# Designing a minibinder for a carboxypeptidase regulatory-like domain

Much of this site is loop, with exposed backbone and hydrophobic side chains lying among charges of both signs. A binder has to cover the greasy parts while satisfying the polar groups beside them. The target was a carboxypeptidase regulatory-like domain-containing protein from Nitrosomonadaceae, and the binder a helical miniprotein of 66 residues.

Target sequence: MKIQSKISLIAITFTCIFSTLSFAEENPSLPPVQTQGQTQFISGGIGKDESEAILKARGSWSLMLELTQAADPRARYISDVQITIKDELNNTVLDTTVEGPYLLVKLPAGKYSLDATYNATTLHRKFNLQKGPSEKVTLVWPAAKKD

Starting binder: SDVEDFLADPDYYLEPDSENVLRKLLKKIARAGEQRERLREYFEYYGKKYPEFAEAFKEALEELDR

Predicted complex (target, then binder):
Amino acid sequence: MKIQSKISLIAITFTCIFSTLSFAEENPSLPPVQTQGQTQFISGGIGKDESEAILKARGSWSLMLELTQAADPRARYISDVQITIKDELNNTVLDTTVEGPYLLVKLPAGKYSLDATYNATTLHRKFNLQKGPSEKVTLVWPAAKKD
Amino acid sequence: SDVEDFLADPDYYLEPDSENVLRKLLKKIARAGEQRERLREYFEYYGKKYPEFAEAFKEALEELDR
């Protein structure tokens, strides 16, 4: 009598292999990757789980923006910042409103300019992305005027 | 979860977050469907304690009741 358990063992092994070949694990707290033209980005940072997921993912992204406003005793995180990123040829590579205090952008190495508007105040930055480690740019808007 | 984190330490969010960020966070927490009675008590308490955020907490209470 040939051993049916040998065939069953092979089938179990195949099933286990199938289970271990699962796709790359996604972080459920990470906001969705969005695309504008050729530019991928992540916009968010609302709540601790989402913010931690973005910070954990940062190393795989060429640029991280951190968006704050001066306040007493310390700067506060803001949202709904309108940003425009242009390359050195003045082509717009990203034009979006950031949903929370964090933006991750995947861009080729090169020189870029950034315009960022919060409550009618626009900050301007230039930066040069290198191959390799991600760059973090922290923007600080002036404090809200007290009446 | 964001609900448990908020309930454990609301000041973790109230000090470093602008009203815009806080408004979004509180709505997210209210929509989670967890610990609704405790959240109501906290939203009512902190809305009175921090008048500068009263509108954000009012909106969160409305979201909780949907």

All structures and binding outcomes here were computed, and none was measured at the bench. Each candidate was built on the current lead, initially the starting binder, and compared with it.

## Glu15Ala/Val21Ile/Leu25Met

The binder's Glu15 lay against target Arg74, Val21 against target Tyr77, Ile78 and Ser79, and Leu25 against target Ile46. The candidate was predicted to bind far more weakly and was dropped. Ile21 reached target Ile46, but Met25 only grazed it and Ala15 had no steady partner. Binder Ser18 also lost a hydrogen bond to the target's Tyr77 backbone, so several small losses may have added up.

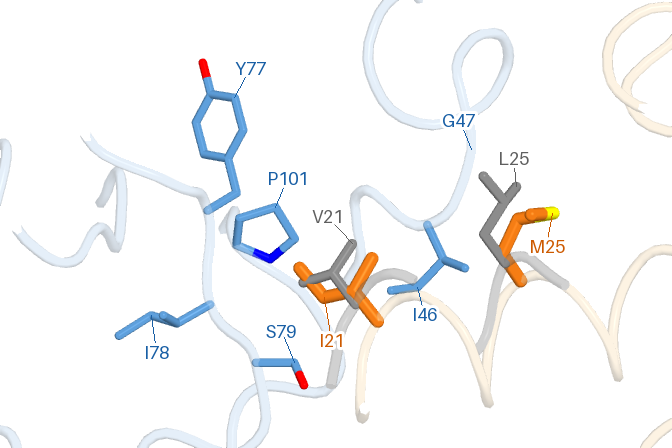
Val21Ile and Leu25Met near target Ile46 and Tyr77 to Ser79, with old side chains gray, new ones orange and target residues blue. Dashes in these pictures mark polar contacts in a single prediction; only those that persist from model to model count as bonds in the text.

## Tyr12Lys/Lys24Glu/Leu25Tyr

Binder Tyr12 brushed target Lys48. Lys24, which shared target Ile46 with Leu25, formed a salt bridge with target Asp80 and a hydrogen bond to the target's Glu99 backbone. A large predicted loss followed, and the binder could not be placed reliably. Reversing the charge facing Asp80 was a plausible cause, though not an isolated one.

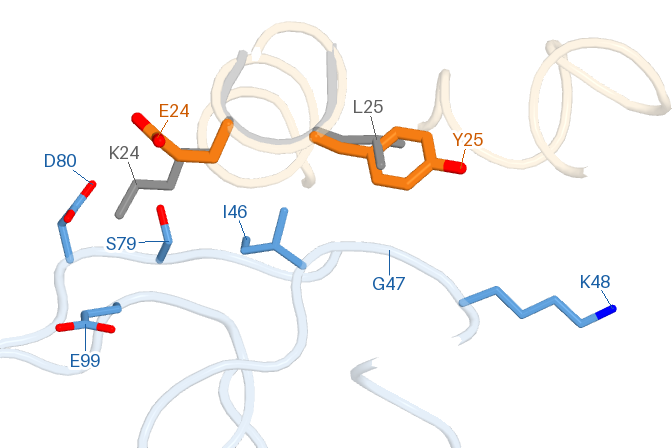
Lys24Glu and Leu25Tyr, overlaid on the earlier pose, near target Ile46, Asp80 and Glu99.

## Ser1Gln/Lys24Asp/Lys28Tyr

Binder Ser1 grazed target Asp49, while Lys24 and Lys28 paired with target Asp80 and Glu50, respectively. This candidate underperformed badly in silico, with no trustworthy binding geometry. Removing both lysines probably left those acids without partners.

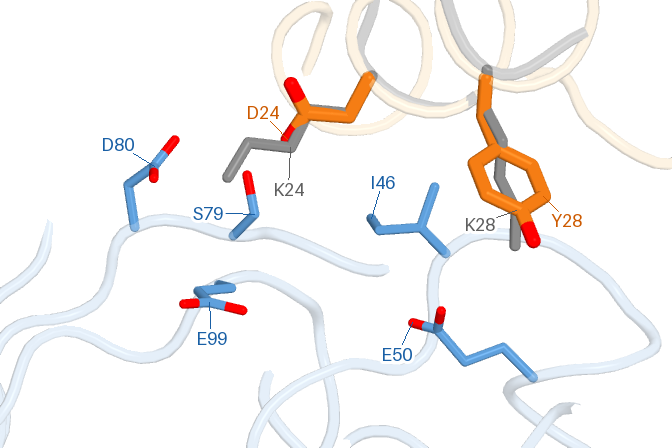
Lys24Asp and Lys28Tyr, overlaid on the earlier pose, near target Ile46, Glu50 and Asp80.

## Asp5Lys/Tyr12Phe/Tyr13His

Binder Asp5 sat near the like charge of target Asp49, and both tyrosines lightly touched target Lys48. The candidate was expected to be a much weaker binder. Its placement was too uncertain for contacts to explain this, although Lys5 might have traded repulsion from Asp49 for repulsion from Lys48.

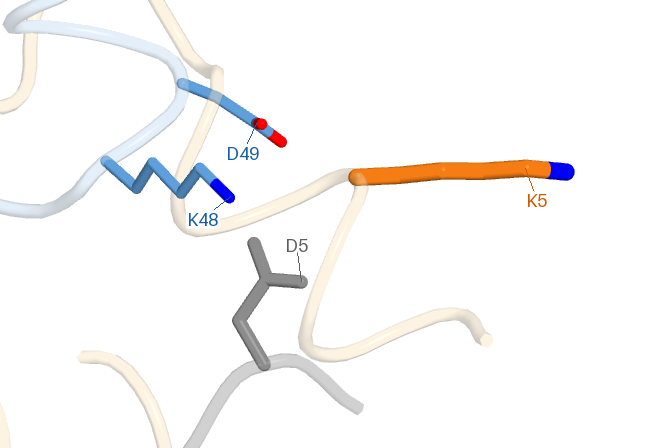
Asp5Lys, overlaid on the earlier pose, beside target Lys48 and Asp49.

## Leu14Phe/Ser18Asp/Leu25Phe

Binder Leu14 skimmed target Arg76, and Leu25 met target Ile46. Ser18 hydrogen-bonded to the target's Tyr77 backbone through both its main chain and its side chain. The result was a predicted loss. Phe14 made no steady contact, and Phe25 added target Gly47. Asp18 kept the main-chain bond and reached target Tyr118, but gave up the serine's other bond, which may have been the cost.

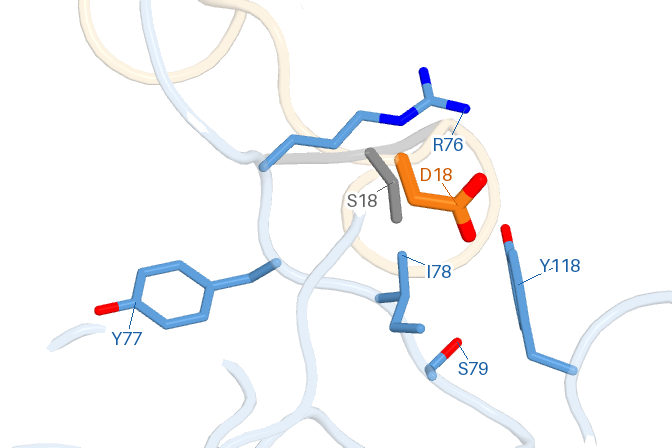
Ser18Asp beside target Tyr77, Ile78 and Tyr118.

## Asn20Glu

Binder Asn20 made only glancing contact with target Ser79, Asp80 and Tyr118. With glutamate there, the design was predicted to bind more weakly. Yet Glu20 hydrogen-bonded to Tyr118 and the Ser79 backbone. These contacts did not explain the loss, though an acid near Asp80 may have been unfavorable.

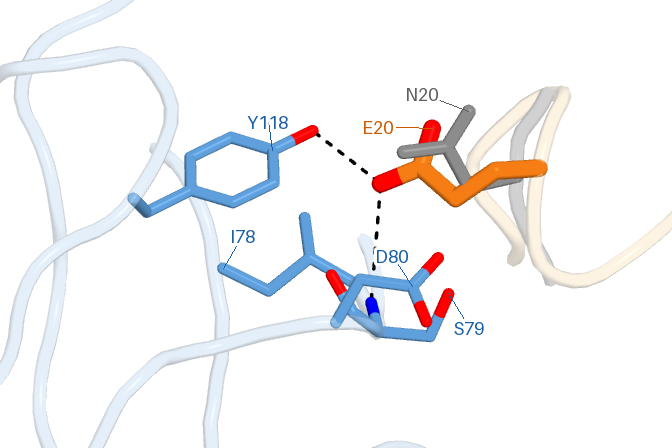
Asn20Glu among target Ser79, Asp80 and Tyr118.

## Tyr13Trp

Binder Tyr13 lay at the fringe of target Lys48. Tryptophan brought a large predicted loss, and the starting binder remained the current lead. Trp13 actually rested more fully against Lys48, so contacts gave no explanation. The larger ring may have disturbed how the binder sat.

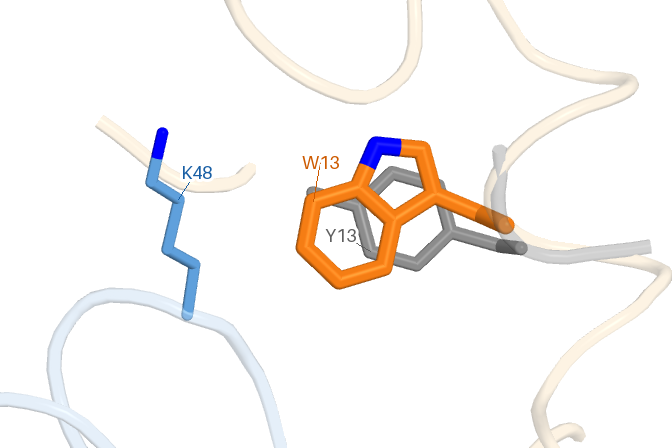
Tyr13Trp beside target Lys48, with the old binder overlaid on the new pose.

## Asp17Tyr

Asp17, in the loop between the binder's second and third helices, hardly engaged target Arg76 and Tyr77. The candidate outperformed in silico and became the current lead. Tyr17 settled against target Tyr77, suggesting that an aromatic ring covered this surface better than a small acid. Binder Asp5 also gained a salt bridge with target Lys48, and Asn20 a hydrogen bond with target Tyr118.

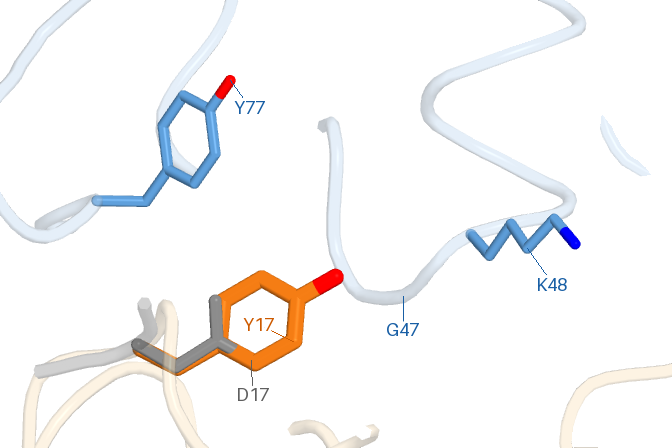
Asp17Tyr near target Gly47, Lys48 and Tyr77.

## Lys24Met

Binder Lys24 still lay along target Ile46 while bonding to target Asp80 and the Glu99 backbone. Methionine was predicted to bind far more weakly and was not kept. It touched Ile46 and Glu99 but made neither polar bond. Since the two side chains have similar reach, this single substitution pointed to the charged amine as the important feature.

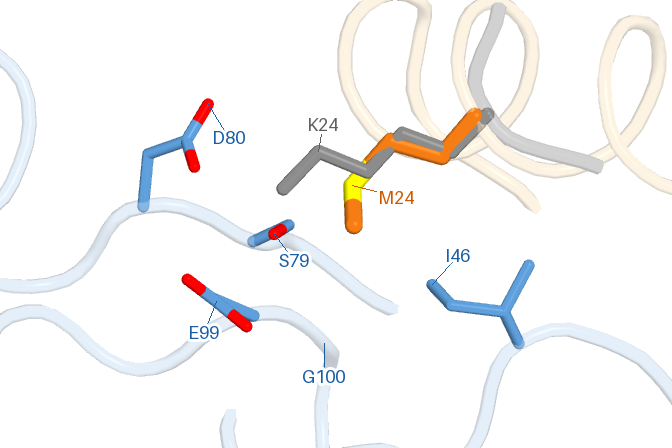
Lys24Met among target Ile46, Asp80 and Glu99.

## Tyr13Phe

In the current lead, binder Tyr13 brushed target Gly47 and Lys48. Removing its hydroxyl gave a predicted gain, and the substitution was carried forward. Phe13 had no steady target contact, so any benefit was probably indirect. Binder Asp2 no longer sat near the like charge of target Asp49, which may have helped.

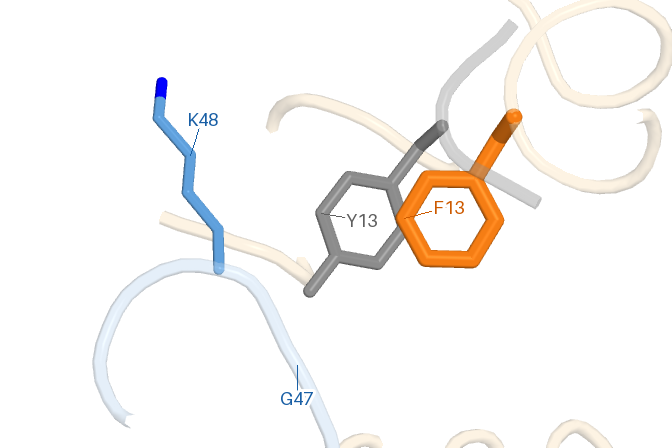
Tyr13Phe near target Gly47 and Lys48.

## Asp5Asn/Glu15Phe/Ala32Ser

Binder Asp5 and Glu15 formed salt bridges with target Lys48 and Arg74, respectively, while Ala32 had no steady partner. The candidate was expected to be a weaker binder and was set aside. Phe15 lay against target Pro73 and Arg74, Asn5 only grazed Lys48, and Ser32 stayed out of contact. The ring's packing apparently did not repay the loss of both ion pairs.

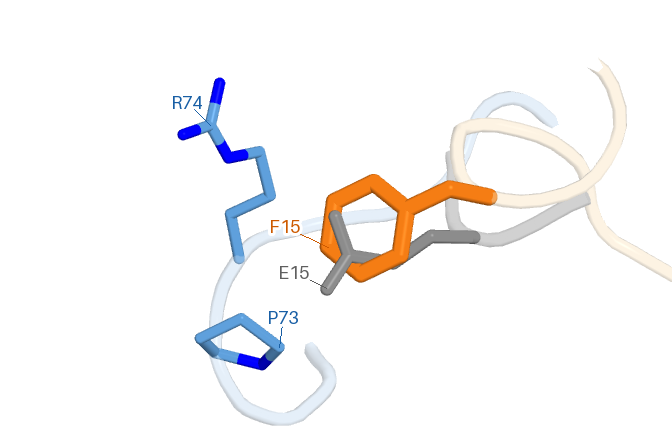
Glu15Phe beside target Pro73 and Arg74.

## Asp5Pro/Pro16Ile/Tyr17Arg

Binder Asp5 paired with target Lys48, Pro16 made a backbone hydrogen bond with target Tyr77, and Tyr17 rested on that same residue. Predicted binding fell sharply. Pro5 and Ile16 lost those bonds, while Arg17 bonded to the target backbone at Asp72, Arg74 and Ala75, close to Arg74's positive charge. Binder Ser18 lost its hold on target Tyr77 and Ile78, suggesting that the binder's loop had slipped.

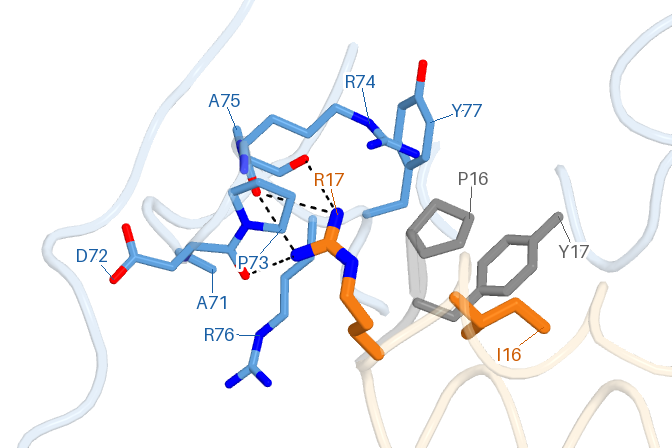
Tyr17Arg and Pro16Ile along the target segment from Ala71 to Tyr77.

## Tyr17Thr/Val21Ile/Lys28Gln

Binder Tyr17 covered target Tyr77, and Val21 met target Ile78 and Ser79. Lys28 bonded to target Glu50 and the Ile46 backbone. This combination underperformed by a wide margin in silico. Ile21 touched more of the target, but Thr17 scarcely reached Tyr77 and Gln28 lost both of the lysine's bonds. Those losses, along with the broken salt bridge from binder Asp5, probably outweighed the added packing.

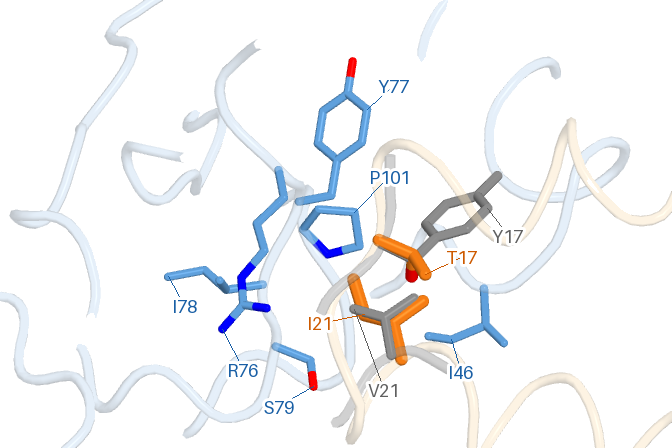
Val21Ile and Tyr17Thr near target Ile46, Tyr77, Ile78 and Pro101.

## Pro16Arg/Val21Leu/Leu25Phe

Binder Pro16 held its backbone bond to target Tyr77, Val21 touched target Ile78 and Ser79, and Leu25 lay over target Ile46 and Gly47. The candidate was predicted to bind more tightly and became the current lead. Arg16 kept the backbone bond despite nearby target Arg74, Phe25 kept the leucine's partners, and Leu21 added target Ile46, Tyr77 and Pro101.

Fuller hydrophobic packing may have outweighed the loss of binder Asp5's salt bridge. No substitution could be credited alone, however, since Ile21 and Phe25 had made the same contacts in earlier candidates with predicted losses.

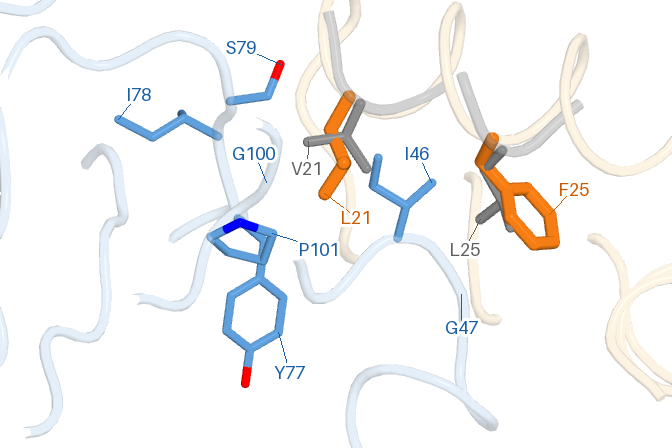
Val21Leu and Leu25Phe against target Ile46, Gly47, Tyr77, Ile78 and Pro101.

## Arg16Lys

Binder Arg16 bonded through its backbone to target Tyr77, with its charge near target Arg74. Lysine left predicted binding essentially unchanged, so arginine stayed. Lys16 preserved the backbone bond and avoided the close like charge, but binder Glu15 lost its salt bridge to Arg74. The two effects may have cancelled.

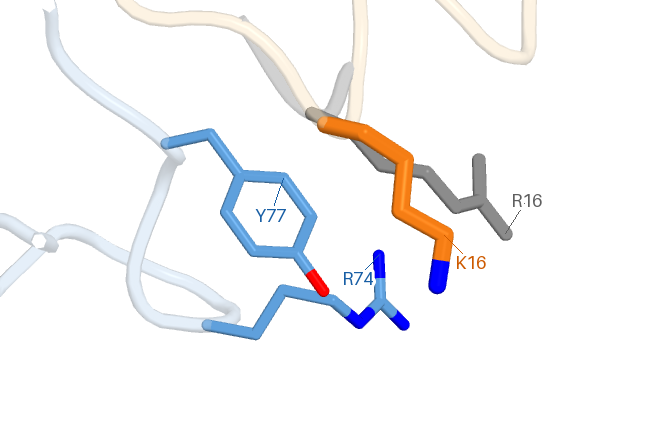
Arg16Lys beside target Arg74 and Tyr77.

## Arg16Lys/Leu21Phe/Lys24Glu

Binder Arg16 paired with the target's Tyr77 backbone, Leu21 occupied the patch around target Ile46 and Pro101, and Lys24 bonded to target Asp80 and Glu99. The outcome was a large predicted loss, and the candidate was rejected. Lys16 and Phe21 kept the old bond and packing, whereas Glu24 lost both of its bonds and faced Asp80 with a like charge. Given the Lys24Met result, the charge reversal was the likeliest cause, though crowding by Phe21 was not excluded.

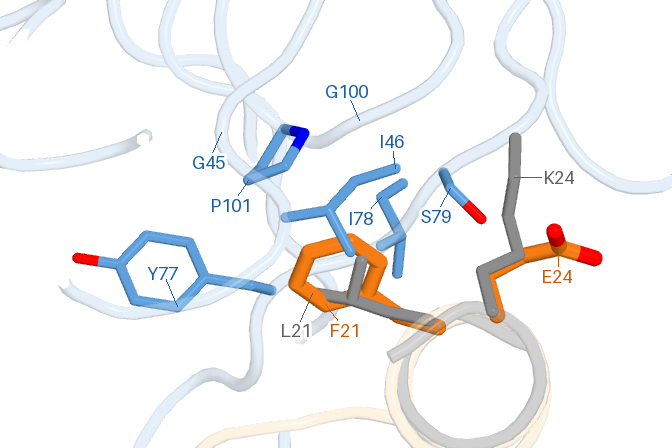
Leu21Phe and Lys24Glu near target Ile46, Tyr77, Ser79 and Pro101.

## The final design and what the predictions favor

The best design carried Tyr13Phe/Pro16Arg/Asp17Tyr/Val21Leu/Leu25Phe. It had a confidently modelled interface and was predicted to bind far more tightly than the starting binder.

Final binder: SDVEDFLADPDYFLERYSENLLRKFLKKIARAGEQRERLREYFEYYGKKYPEFAEAFKEALEELDR

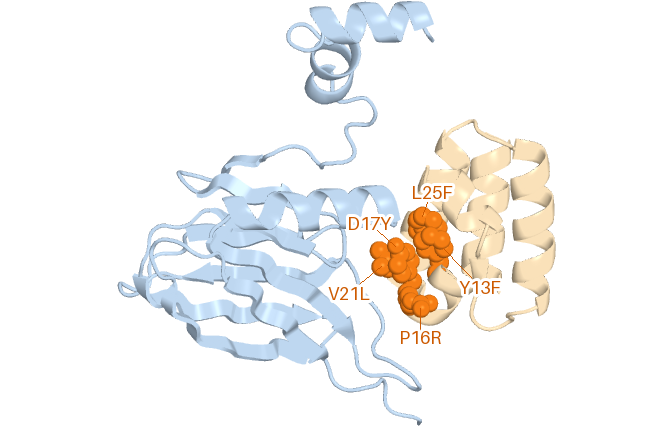
The final complex, with the target pale blue, the binder pale orange and side chains that differ from the start shown as orange spheres.

The predictions favored a hydrophobic center, with binder Leu21 and Phe25 together covering target Ile46 and its surroundings, and an aromatic residue at binder position 17 against target Tyr77. Beside these, binder positions 16 and 18 paired with the Tyr77 backbone. Arginine and lysine served about equally at 16, while serine at 18 supplied an extra hydrogen bond.

Around that center, the predictions favored complementary charges. The clearest case was binder Lys24 facing target Asp80, where every replacement came with a large predicted loss. Binder Lys28 facing target Glu50 and Glu15 facing target Arg74 also looked worth keeping, though neither was changed alone. At binder position 13, near target Lys48, phenylalanine was preferred to tyrosine.

The changes to avoid were acids at binder positions 20 and 24, tryptophan at 13, and any that pulled the binder's loop off target Tyr77. Extra contacts alone did not reliably bring a predicted gain.